Target, a RelE/ParE-family toxin from a type II toxin–antitoxin system of unclassified Actinomycetota: MEFTATPEFLEVYTILDDPTAECVDRAIRRVLVQPDSAWARQNRVVGELGSSWLIALRCHGHDLALYWRQVEAESVELLLLLRQ
Starting binder, a nanobody: DVQLVESGGGLVQPGGSLRLSCAASGRTFRKNSMGWFRQAPGKEREFVVAISAGGSTNDAVSLEGRFTISRDNAKNTVYLQINSLRPEDTAVYYCASSKFRFVRIPSSGSTVNYWGQGTLVTVSS

The predicted pose of the binder on its target:
Amino acid sequence: MEFTATPEFLEVYTILDDPTAECVDRAIRRVLVQPDSAWARQNRVVGELGSSWLIALRCHGHDLALYWRQVEAESVELLLLLRQ
Amino acid sequence: DVQLVESGGGLVQPGGSLRLSCAASGRTFRKNSMGWFRQAPGKEREFVVAISAGGSTNDAVSLEGRFTISRDNAKNTVYLQINSLRPEDTAVYYCASSKFRFVRIPSSGSTVNYWGQGTLVTVSS
């Protein structure tokens, strides 16, 4: 599974503390291994570029939202990481 | 910005060994996954080996375990130990850094954020 990340995703990702980054890393891995799973596609978000997916994460007391999309059958883009 | 400077390349005989170094500038080295790619004359750049921020490693299966990556976070340095050198290992070797922490660096290099200038390894036939 190929993947990329937007600059906006990386801006948040790089400032995470170590435990939170490990939690987010596990979520990213689940998306890359099983992008078609109900868990990875739990919340559909429709925008100008079509469908994307929102995953709600609870990482060591922090609520996060991970946005991603399927670019091609073998390619994923990590769009955004937000604190809720 | 992060700057990566490789060193240690040179001419070696088949069967020999070589250690490459990559000095990284920047305060976030310990949080980055790091890797080595190589490009032989007339070929596309290919993945060699990567190391996560936490020290887990992943290497290209075709290289038969002859390439070992390590890191020294106190020195902001990544190393590539190359053993049992073969003429087909002749290439420019590039250090790579990703803003991701985990060991997976796609073979395309799509998550690489910073590249070094490269260091030439020549294995005489």

The starting nanobody met the toxin mostly through its long CDR3 loop. On the target's side, the site combined a greasy patch (F3, A5, F9, L10, Y13, L78) with polar and acidic points: E2 at one edge, D18 and D25 on the helices. Binder F100 sat in the greasy patch, while binder R101 reached D18. Binder R30, in CDR1, also paired with D18.

Everything below, poses and outcomes alike, is a structure prediction model's view of the interface and not a laboratory result. Binder residues are numbered straight along the chain, not by an antibody scheme. Each round started from the baseline, the best design so far, and its replacements were kept only if the result was predicted to be better.

## Round 1: F100→R, R101→Q, F102→Y

Three neighbors in CDR3 changed together. In the baseline, F100 packed against target F3, A5, F9, L10, Y13 and L78. R101 formed a salt bridge with D18, hydrogen-bonded through its side chain to the backbone of L16 and through its own backbone to Y13, and packed on Y13, D18 and A21. F102 lay against F3, D25 and I28.

Binding strength for the triple variant seemed far lower than for the baseline, by prediction, so the starting design stayed.

The model could not place the new side chains reliably. A charged arginine in a greasy patch and the loss of charge opposite D18 are both plausible causes, but the round could not separate them.

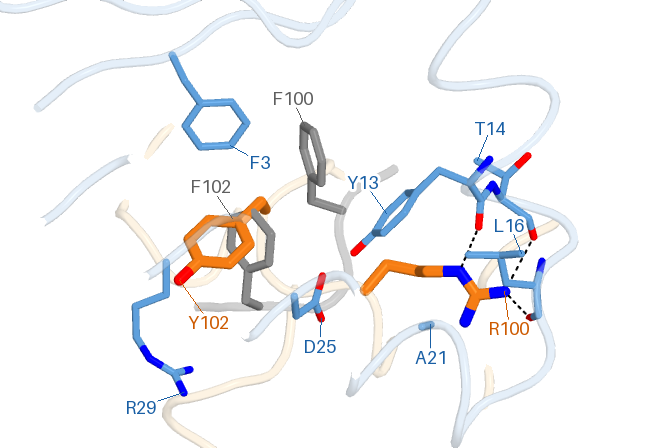
Binder replacements F100→R and F102→Y, with the old side chains in gray, the new ones in orange and target residues, including F3, Y13 and D25, in blue. The close-ups each come from a single predicted structure, whose polar contacts are dashed; the discussion ignores those that don't recur across predictions.

## Round 2: R101→F, S107→K, S110→T

R101 again held D18, L16, Y13 and A21 as before. S107 only just reached target E2, and the side chain of S110 hydrogen-bonded to the backbone of F3. All three sat in CDR3.

Against the target, the R101→F, S107→K, S110→T form was predicted to perform far worse than the baseline, which did not change.

No dependable placement emerged for the three residues. Phenylalanine cannot supply the positive charge that faced D18, which may account for much of the loss, although the other two replacements were not tested apart from it.

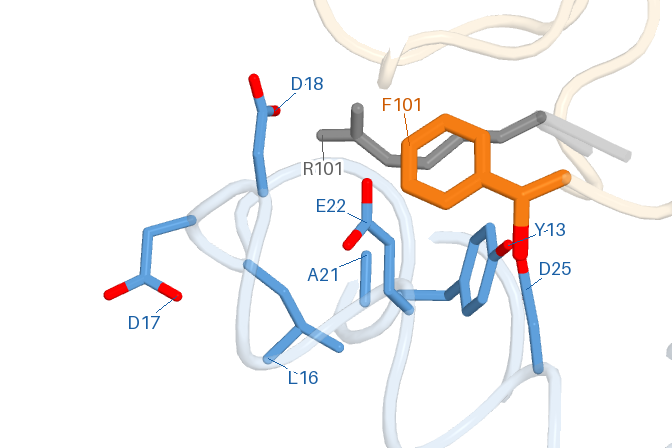
Binder replacement R101→F, shown with target residues including Y13, L16, D18 and A21.

## Round 3: R101→M

This round changed R101 alone. The arginine had combined a salt bridge to D18 with hydrogen bonds at L16 and Y13 and packing on Y13, D18 and A21. Methionine is also long and flexible, but it is uncharged.

The R101→M mutant was classed, by prediction, as strongly affinity-reducing. The baseline stood.

Again the model gave no trustworthy position for the new side chain. With only one residue changed, the loss belonged to this position, and the missing positive charge is the likeliest reason.

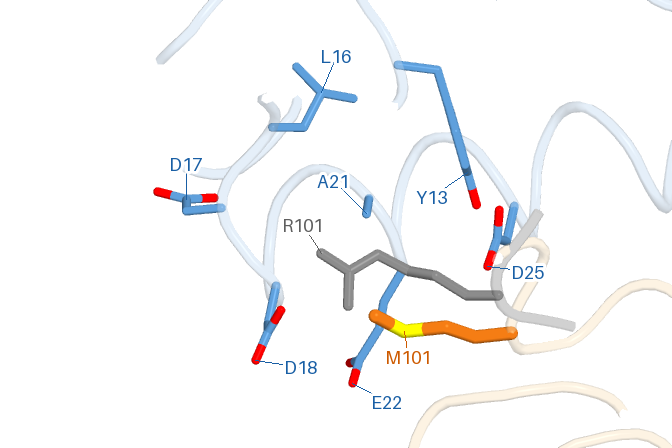
Binder replacement R101→M, shown with target residues including Y13, L16, D18 and A21.

## Round 4: F102→P

F102, two residues along CDR3 from F100, packed on target F3, D25 and I28. Proline took its place, with no other change.

F102→P, predicted call: far worse. The phenylalanine stayed in the baseline.

The variant's contacts could not be read with any certainty. Proline's ring restricts the backbone, so it may have kept the loop from following the path it needed here.

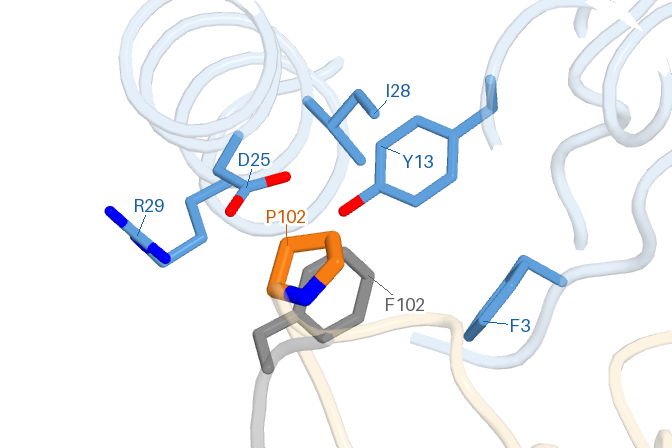
Binder replacement F102→P, shown with target residues F3, Y13, D25, I28 and R29.

## Round 5: R101→M, P106→A, S108→L

Methionine at 101 returned with two companions farther along CDR3. P106 packed on target F3, and S108 hydrogen-bonded to E2. R101 still made its salt bridge to D18 and its surrounding contacts.

Binding strength for this variant seemed far lower than for the baseline in the prediction, and nothing was carried forward.

None of the three new residues settled into a reliable pose. R101→M had already been predicted far worse alone, so loss of the arginine's charge could explain the result. The effects of P106→A and S108→L remained hidden behind it.

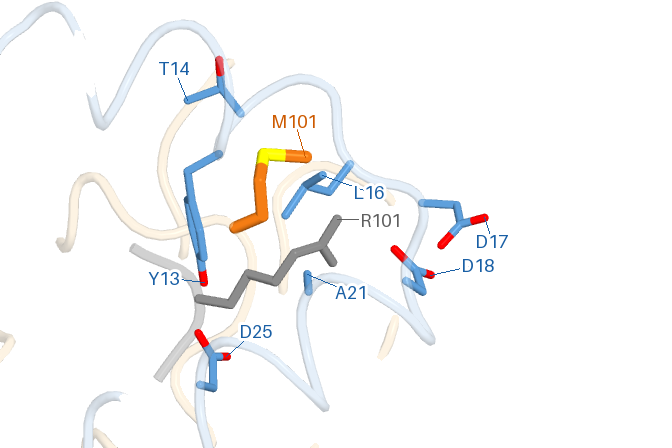
Binder replacement R101→M in the triple variant, shown with target residues including Y13, L16, D18 and A21.

## Round 6: R101→W

Here R101, with its D18 salt bridge and its hydrogen bonds at L16 and Y13, gave way to tryptophan, a large aromatic residue with plenty of surface for packing.

Against the target, the R101→W form was predicted to perform far worse than the baseline, so R101 remained.

The model had no firm view of where the tryptophan went. Extra aromatic surface evidently did not make up for what was removed, in keeping with a need for positive charge near D18.

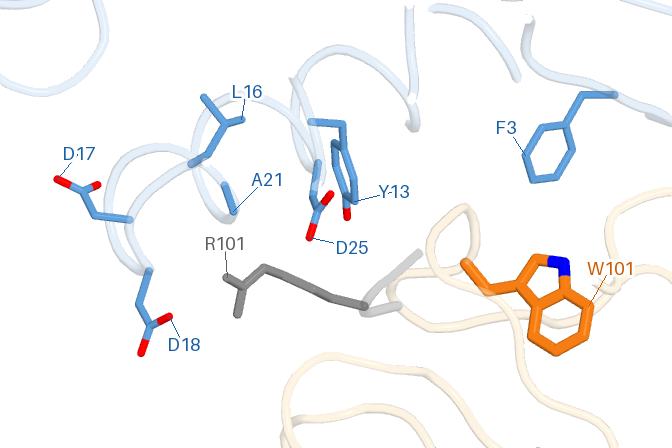
Binder replacement R101→W, with the variant laid onto the earlier design's pose and target residues including F3, Y13, L16 and D18 drawn.

## Round 7: P106→Y

P106 in CDR3 packed on target F3. Tyrosine, bulkier and aromatic with a polar hydroxyl, replaced it as the only change.

The P106→Y mutant was classed, by prediction, as affinity-enhancing. It became the new baseline, carrying Y106.

Y106 itself held no lasting contact with the target. Elsewhere, binder I105 now packed on F3 and R104 on L32, but R104 also came near R29, a like charge. S108 lost its hydrogen bond to E2, and T111 its packing on F3. These mixed changes do not explain the gain.

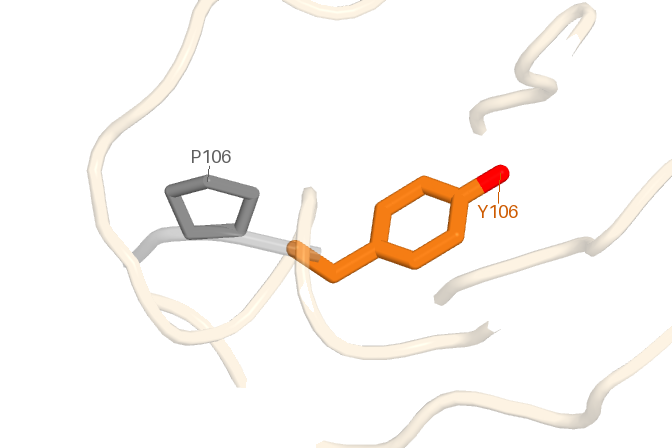
Binder replacement P106→Y, with the old binder laid onto the new pose and no target residue close enough to be drawn.

## Round 8: K99→E

K99, at the start of the CDR3 contact region, packed on target L10 and T14. Glutamate replaced it, turning a positive side chain into a negative one.

K99→E, predicted call: far worse. The baseline kept K99.

The new residue had no clear modelled position. Reversing the charge is the obvious suspect, since this part of the target also carries the acidic D18, but K99 had no charged partner among its listed contacts, so the reason is tentative.

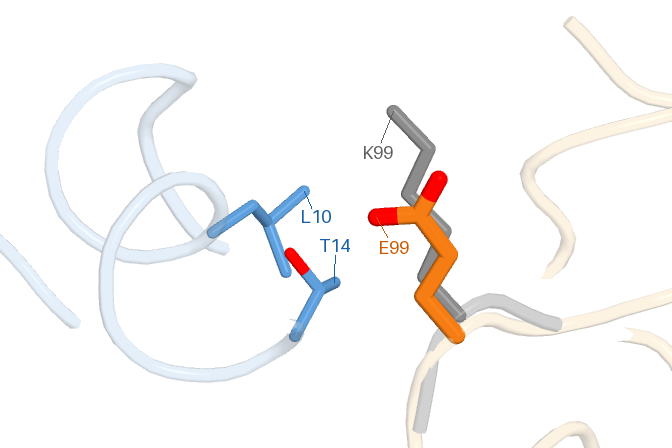
Binder replacement K99→E, shown with target residues L10 and T14.

## Round 9: R30→K, R101→L, R104→K

R30 in CDR1 formed a salt bridge with D18. R101 did the same from CDR3, along with its hydrogen bonds at Y13 and L16 and packing on D18 and A21. R104 packed on L32 while sitting near the like-charged R29. Two replacements kept a positive charge; leucine at 101 did not.

Binding strength for the triple variant was predicted to be far lower than for the baseline, which was retained.

No new contact could be assigned with confidence. The uncharged leucine opposite D18 is the likeliest problem, though the two lysines were not tested separately.

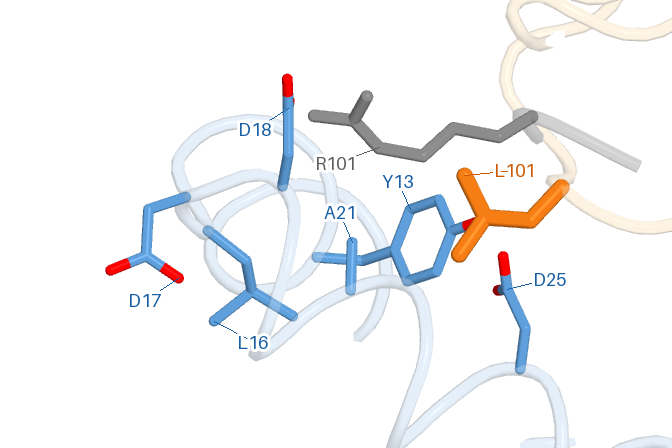
Binder replacement R101→L, with the variant laid onto the earlier design's pose and target residues including Y13, L16, D18 and A21 drawn.

## Round 10: F102→Q, R104→H, Y106→P

F102 packed on target F3, D25 and I28. R104 touched L32 and lay near R29, and Y106 had no steady partner. The last replacement restored the proline of the starting design.

Against the target, the F102→Q, R104→H, Y106→P form was predicted to perform better than the baseline. All three replacements were carried forward.

Q102 packed on D25, and its backbone hydrogen-bonded to D25 and R29. H104 made only slight contact with F3, while P106 packed on E2 and F3. Binder K31 gained a salt bridge with D18. Moving a strong positive charge away from R29 may have helped, but the three effects cannot be divided.

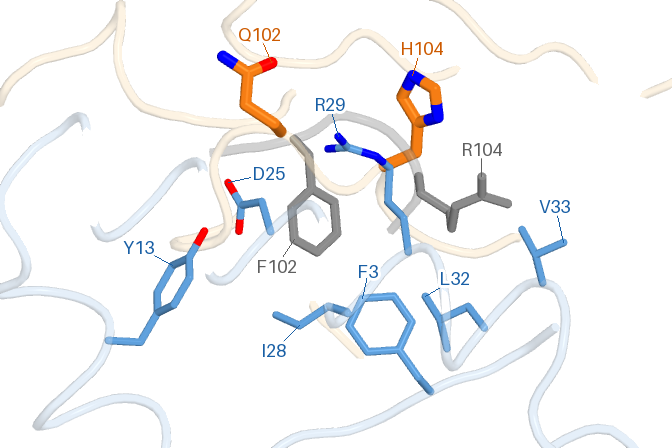
Binder replacements F102→Q and R104→H, shown with target residues including F3, D25, I28, R29 and L32.

## Round 11: R101→K

In the new baseline, R101 paired with D18, and its side chain hydrogen-bonded to the backbones of T14 and L16. Its own backbone bonded to Y13, and it packed on Y13 and A21. Lysine kept the charge but changed the group that carried it.

The R101→K mutant was classed, by prediction, as affinity-reducing, plainly but not drastically. R101 stayed.

K101 held the D18 salt bridge, the backbone bond to Y13 and the packing on A21. It lost the side-chain hydrogen bonds to T14 and L16. Lysine's single amine offers fewer hydrogen-bonding options than arginine's head group, which probably explains the drop.

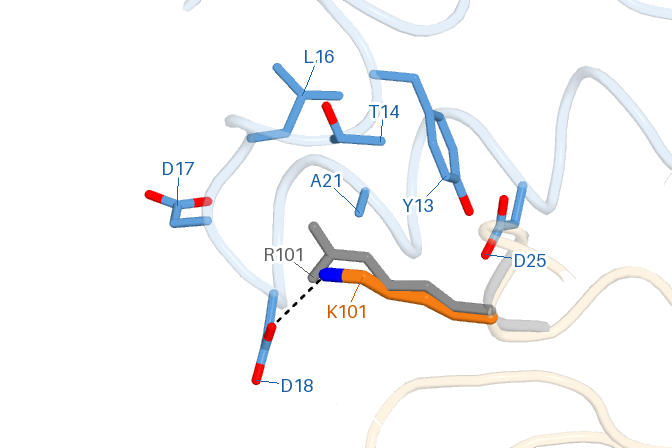
Binder replacement R101→K, shown with target residues including Y13, T14, L16, D18 and A21.

## Round 12: S52→T, S107→K

S52, in CDR2, had no steady contact with the target. S107, in CDR3, hydrogen-bonded to E2 through both its backbone and its side chain. The two were replaced together.

S52→T with S107→K, predicted call: better. Both replacements joined the baseline.

T52 still had no lasting contact. K107 kept the backbone hydrogen bond to E2 but lost the side-chain one. A positive charge near the acidic E2 may be favorable, although no salt bridge was modelled and the share owed to S52→T is unknown.

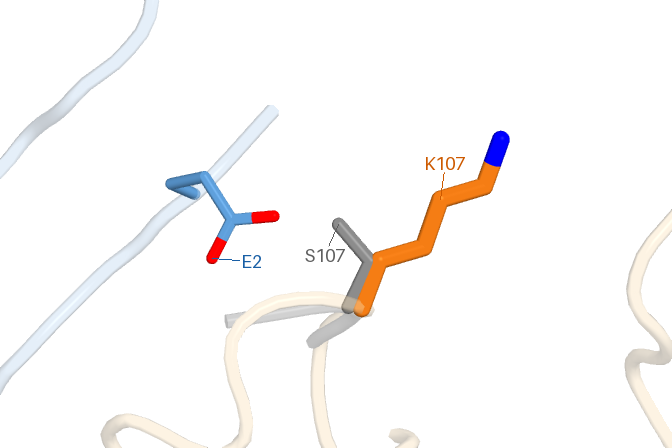
Binder replacement S107→K, shown with target residue E2.

## Round 13: F100→L, V103→I

F100 packed on F3, A5, F9, L10, Y13, I28 and L78, the broadest greasy contact in the interface. V103 packed on F3, D25 and I28. Both replacements were hydrophobic.

Binding strength for the double variant seemed far lower than for the baseline, as predicted, and neither change was kept.

L100 touched only Y13, whereas I103 kept its predecessor's contacts and added R29. R101 also lost its backbone bond to Y13 and its packing there. Leucine's smaller, non-aromatic side chain probably filled the patch poorly, though the pair was not separated.

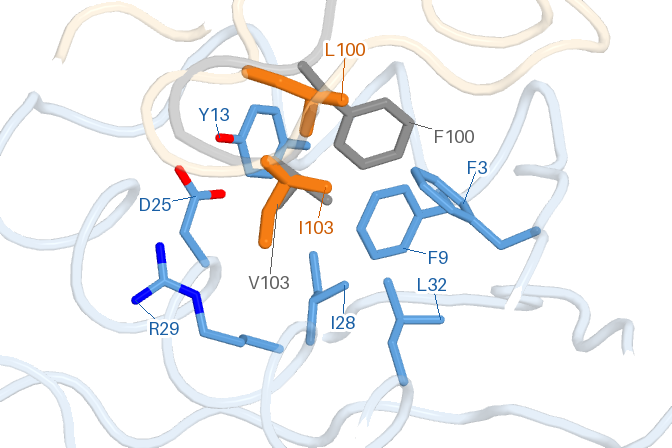
Binder replacements F100→L and V103→I, shown with target residues including F3, F9, Y13, D25 and I28.

## Round 14: R101→Y

Tyrosine replaced R101, which still held D18 by a salt bridge and the backbones of T14 and L16 by side-chain hydrogen bonds. Tyrosine can hydrogen-bond and pack but is normally uncharged.

Against the target, the R101→Y form was predicted to perform far worse than the baseline, and the arginine was retained.

Y101 kept the backbone bond to Y13, packed on Y13, D18 and A21, and hydrogen-bonded to D18. It lost the salt bridge and the bonds to T14 and L16. A neutral hydrogen bond to D18 was probably a poor substitute for paired charges.

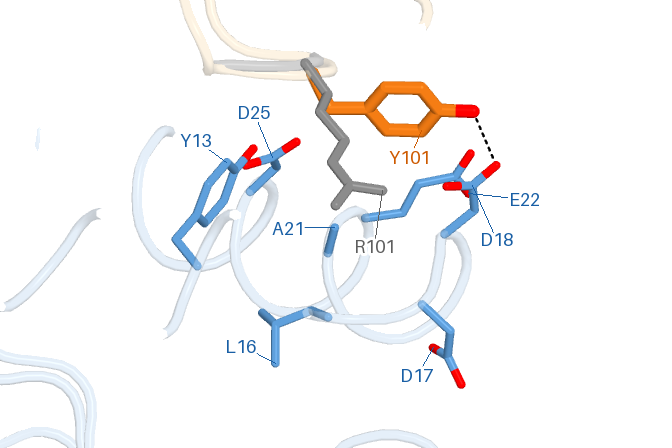
Binder replacement R101→Y, shown with target residues including Y13, L16, D18 and A21.

## Round 15: F100→I, S108→N

F100 filled the patch around F3, F9, L10 and Y13. S108 hydrogen-bonded to E2 through both backbone and side chain. Isoleucine and asparagine replaced them.

The double mutant was classed, by prediction, as strongly affinity-reducing. The baseline was unchanged.

I100 packed only on L10 and Y13. N108 exchanged its bonds to E2 for one to T4, and R101 lost its side-chain bond to L16 and its packing on Y13 and A21. The smaller residue at 100 is a likely cause, but this round alone could not exclude S108→N.

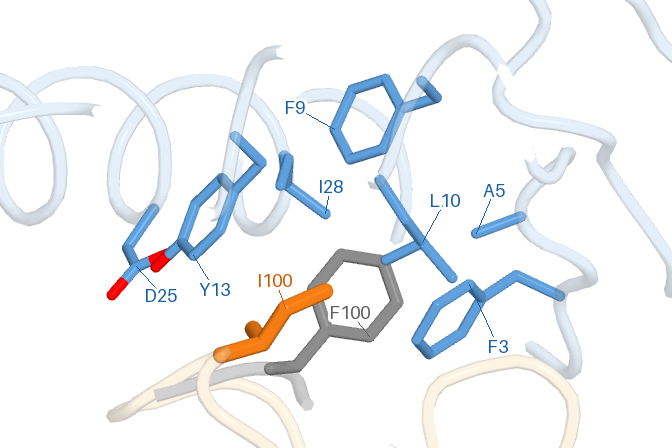
Binder replacement F100→I in the double variant, shown with target residues including F3, F9, L10 and Y13.

## Round 16: F100→I

The isoleucine was then tried alone in place of F100 and its wide contact with the greasy patch.

F100→I, predicted call: far worse. F100 stayed.

As before, I100 reached only L10 and Y13. R101 lost its packing on Y13 and its bond to L16, while S110 gained contacts with T4 and A5. The loss could now be assigned to position 100, where isoleucine probably lacks the size and flat aromatic face to cover the patch.

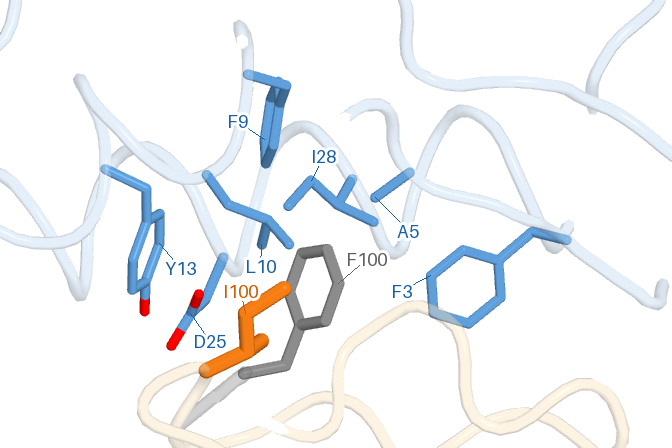
Binder replacement F100→I alone, shown with target residues including F3, F9, L10 and Y13.

## Round 17: R101→Y, S108→R

Tyrosine at 101 was paired with arginine at 108. R101 held D18, T14, L16, Y13 and A21; S108 hydrogen-bonded to E2.

Binding strength for this variant was predicted to be far lower than for the baseline, so neither replacement was kept.

Y101 kept its backbone bond to Y13 and packing on A21 but no longer touched D18. R108 kept the backbone bond to E2 and packed on it. A new positive charge beside E2 apparently could not offset the one lost near D18.

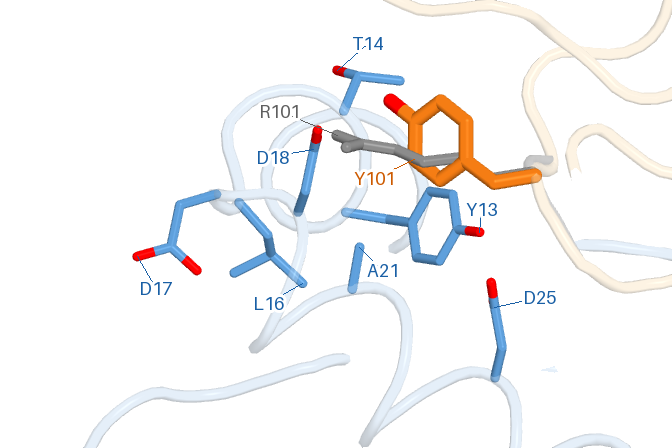
Binder replacement R101→Y in the double variant, shown with target residues including Y13, T14, L16, D18 and A21.

## The final design and what the site favors

The baseline left after round 12 was the overall best, predicted to be far better than the start. It carried S52→T, F102→Q, R104→H and S107→K, with the original proline back at 106.

Final binder: DVQLVESGGGLVQPGGSLRLSCAASGRTFRKNSMGWFRQAPGKEREFVVAITAGGSTNDAVSLEGRFTISRDNAKNTVYLQINSLRPEDTAVYYCASSKFRQVHIPKSGSTVNYWGQGTLVTVSS

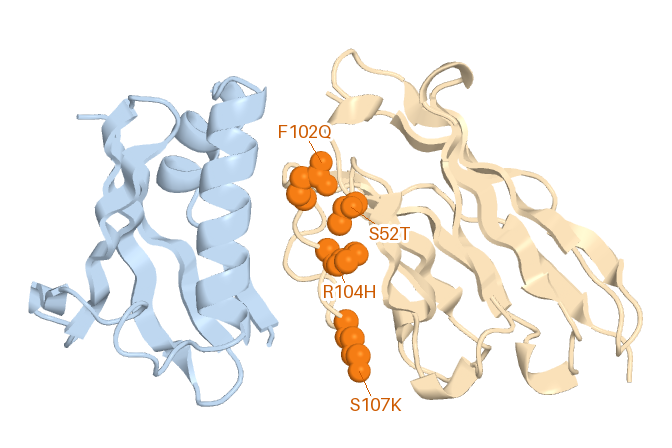
The whole final complex, with the target in pale blue, the binder in pale orange and the side chains that differ from the start as orange spheres.

The predictions favor two CDR3 anchors above all. Position 101 wants arginine: its charge meets D18 while its side chain also bonds to the backbones of T14 and L16. Lysine kept the charge and lost less than the neutral residues tried alone (methionine, tryptophan and tyrosine). Position 100 wants phenylalanine, large and aromatic, against F3, F9, L10, Y13 and their neighbors. Isoleucine alone fell far short, and the leucine and arginine variants did too, though in combinations.

Around these anchors the advice is looser. Position 102 accepted glutamine in a successful combination, so an aromatic residue is not essential there, but proline is best avoided. Glutamate at 99 is also disfavored. Near R29, a histidine at 104 looks preferable to a strongly positive side chain, and lysine at 107 may suit E2; both came with other changes. Position 106 remains open, since tyrosine helped alone and proline returned within a better combination. Replacements at 108 were tried only beside damaging or suspect partners, so serine, with its modelled bonds to E2, is the cautious choice.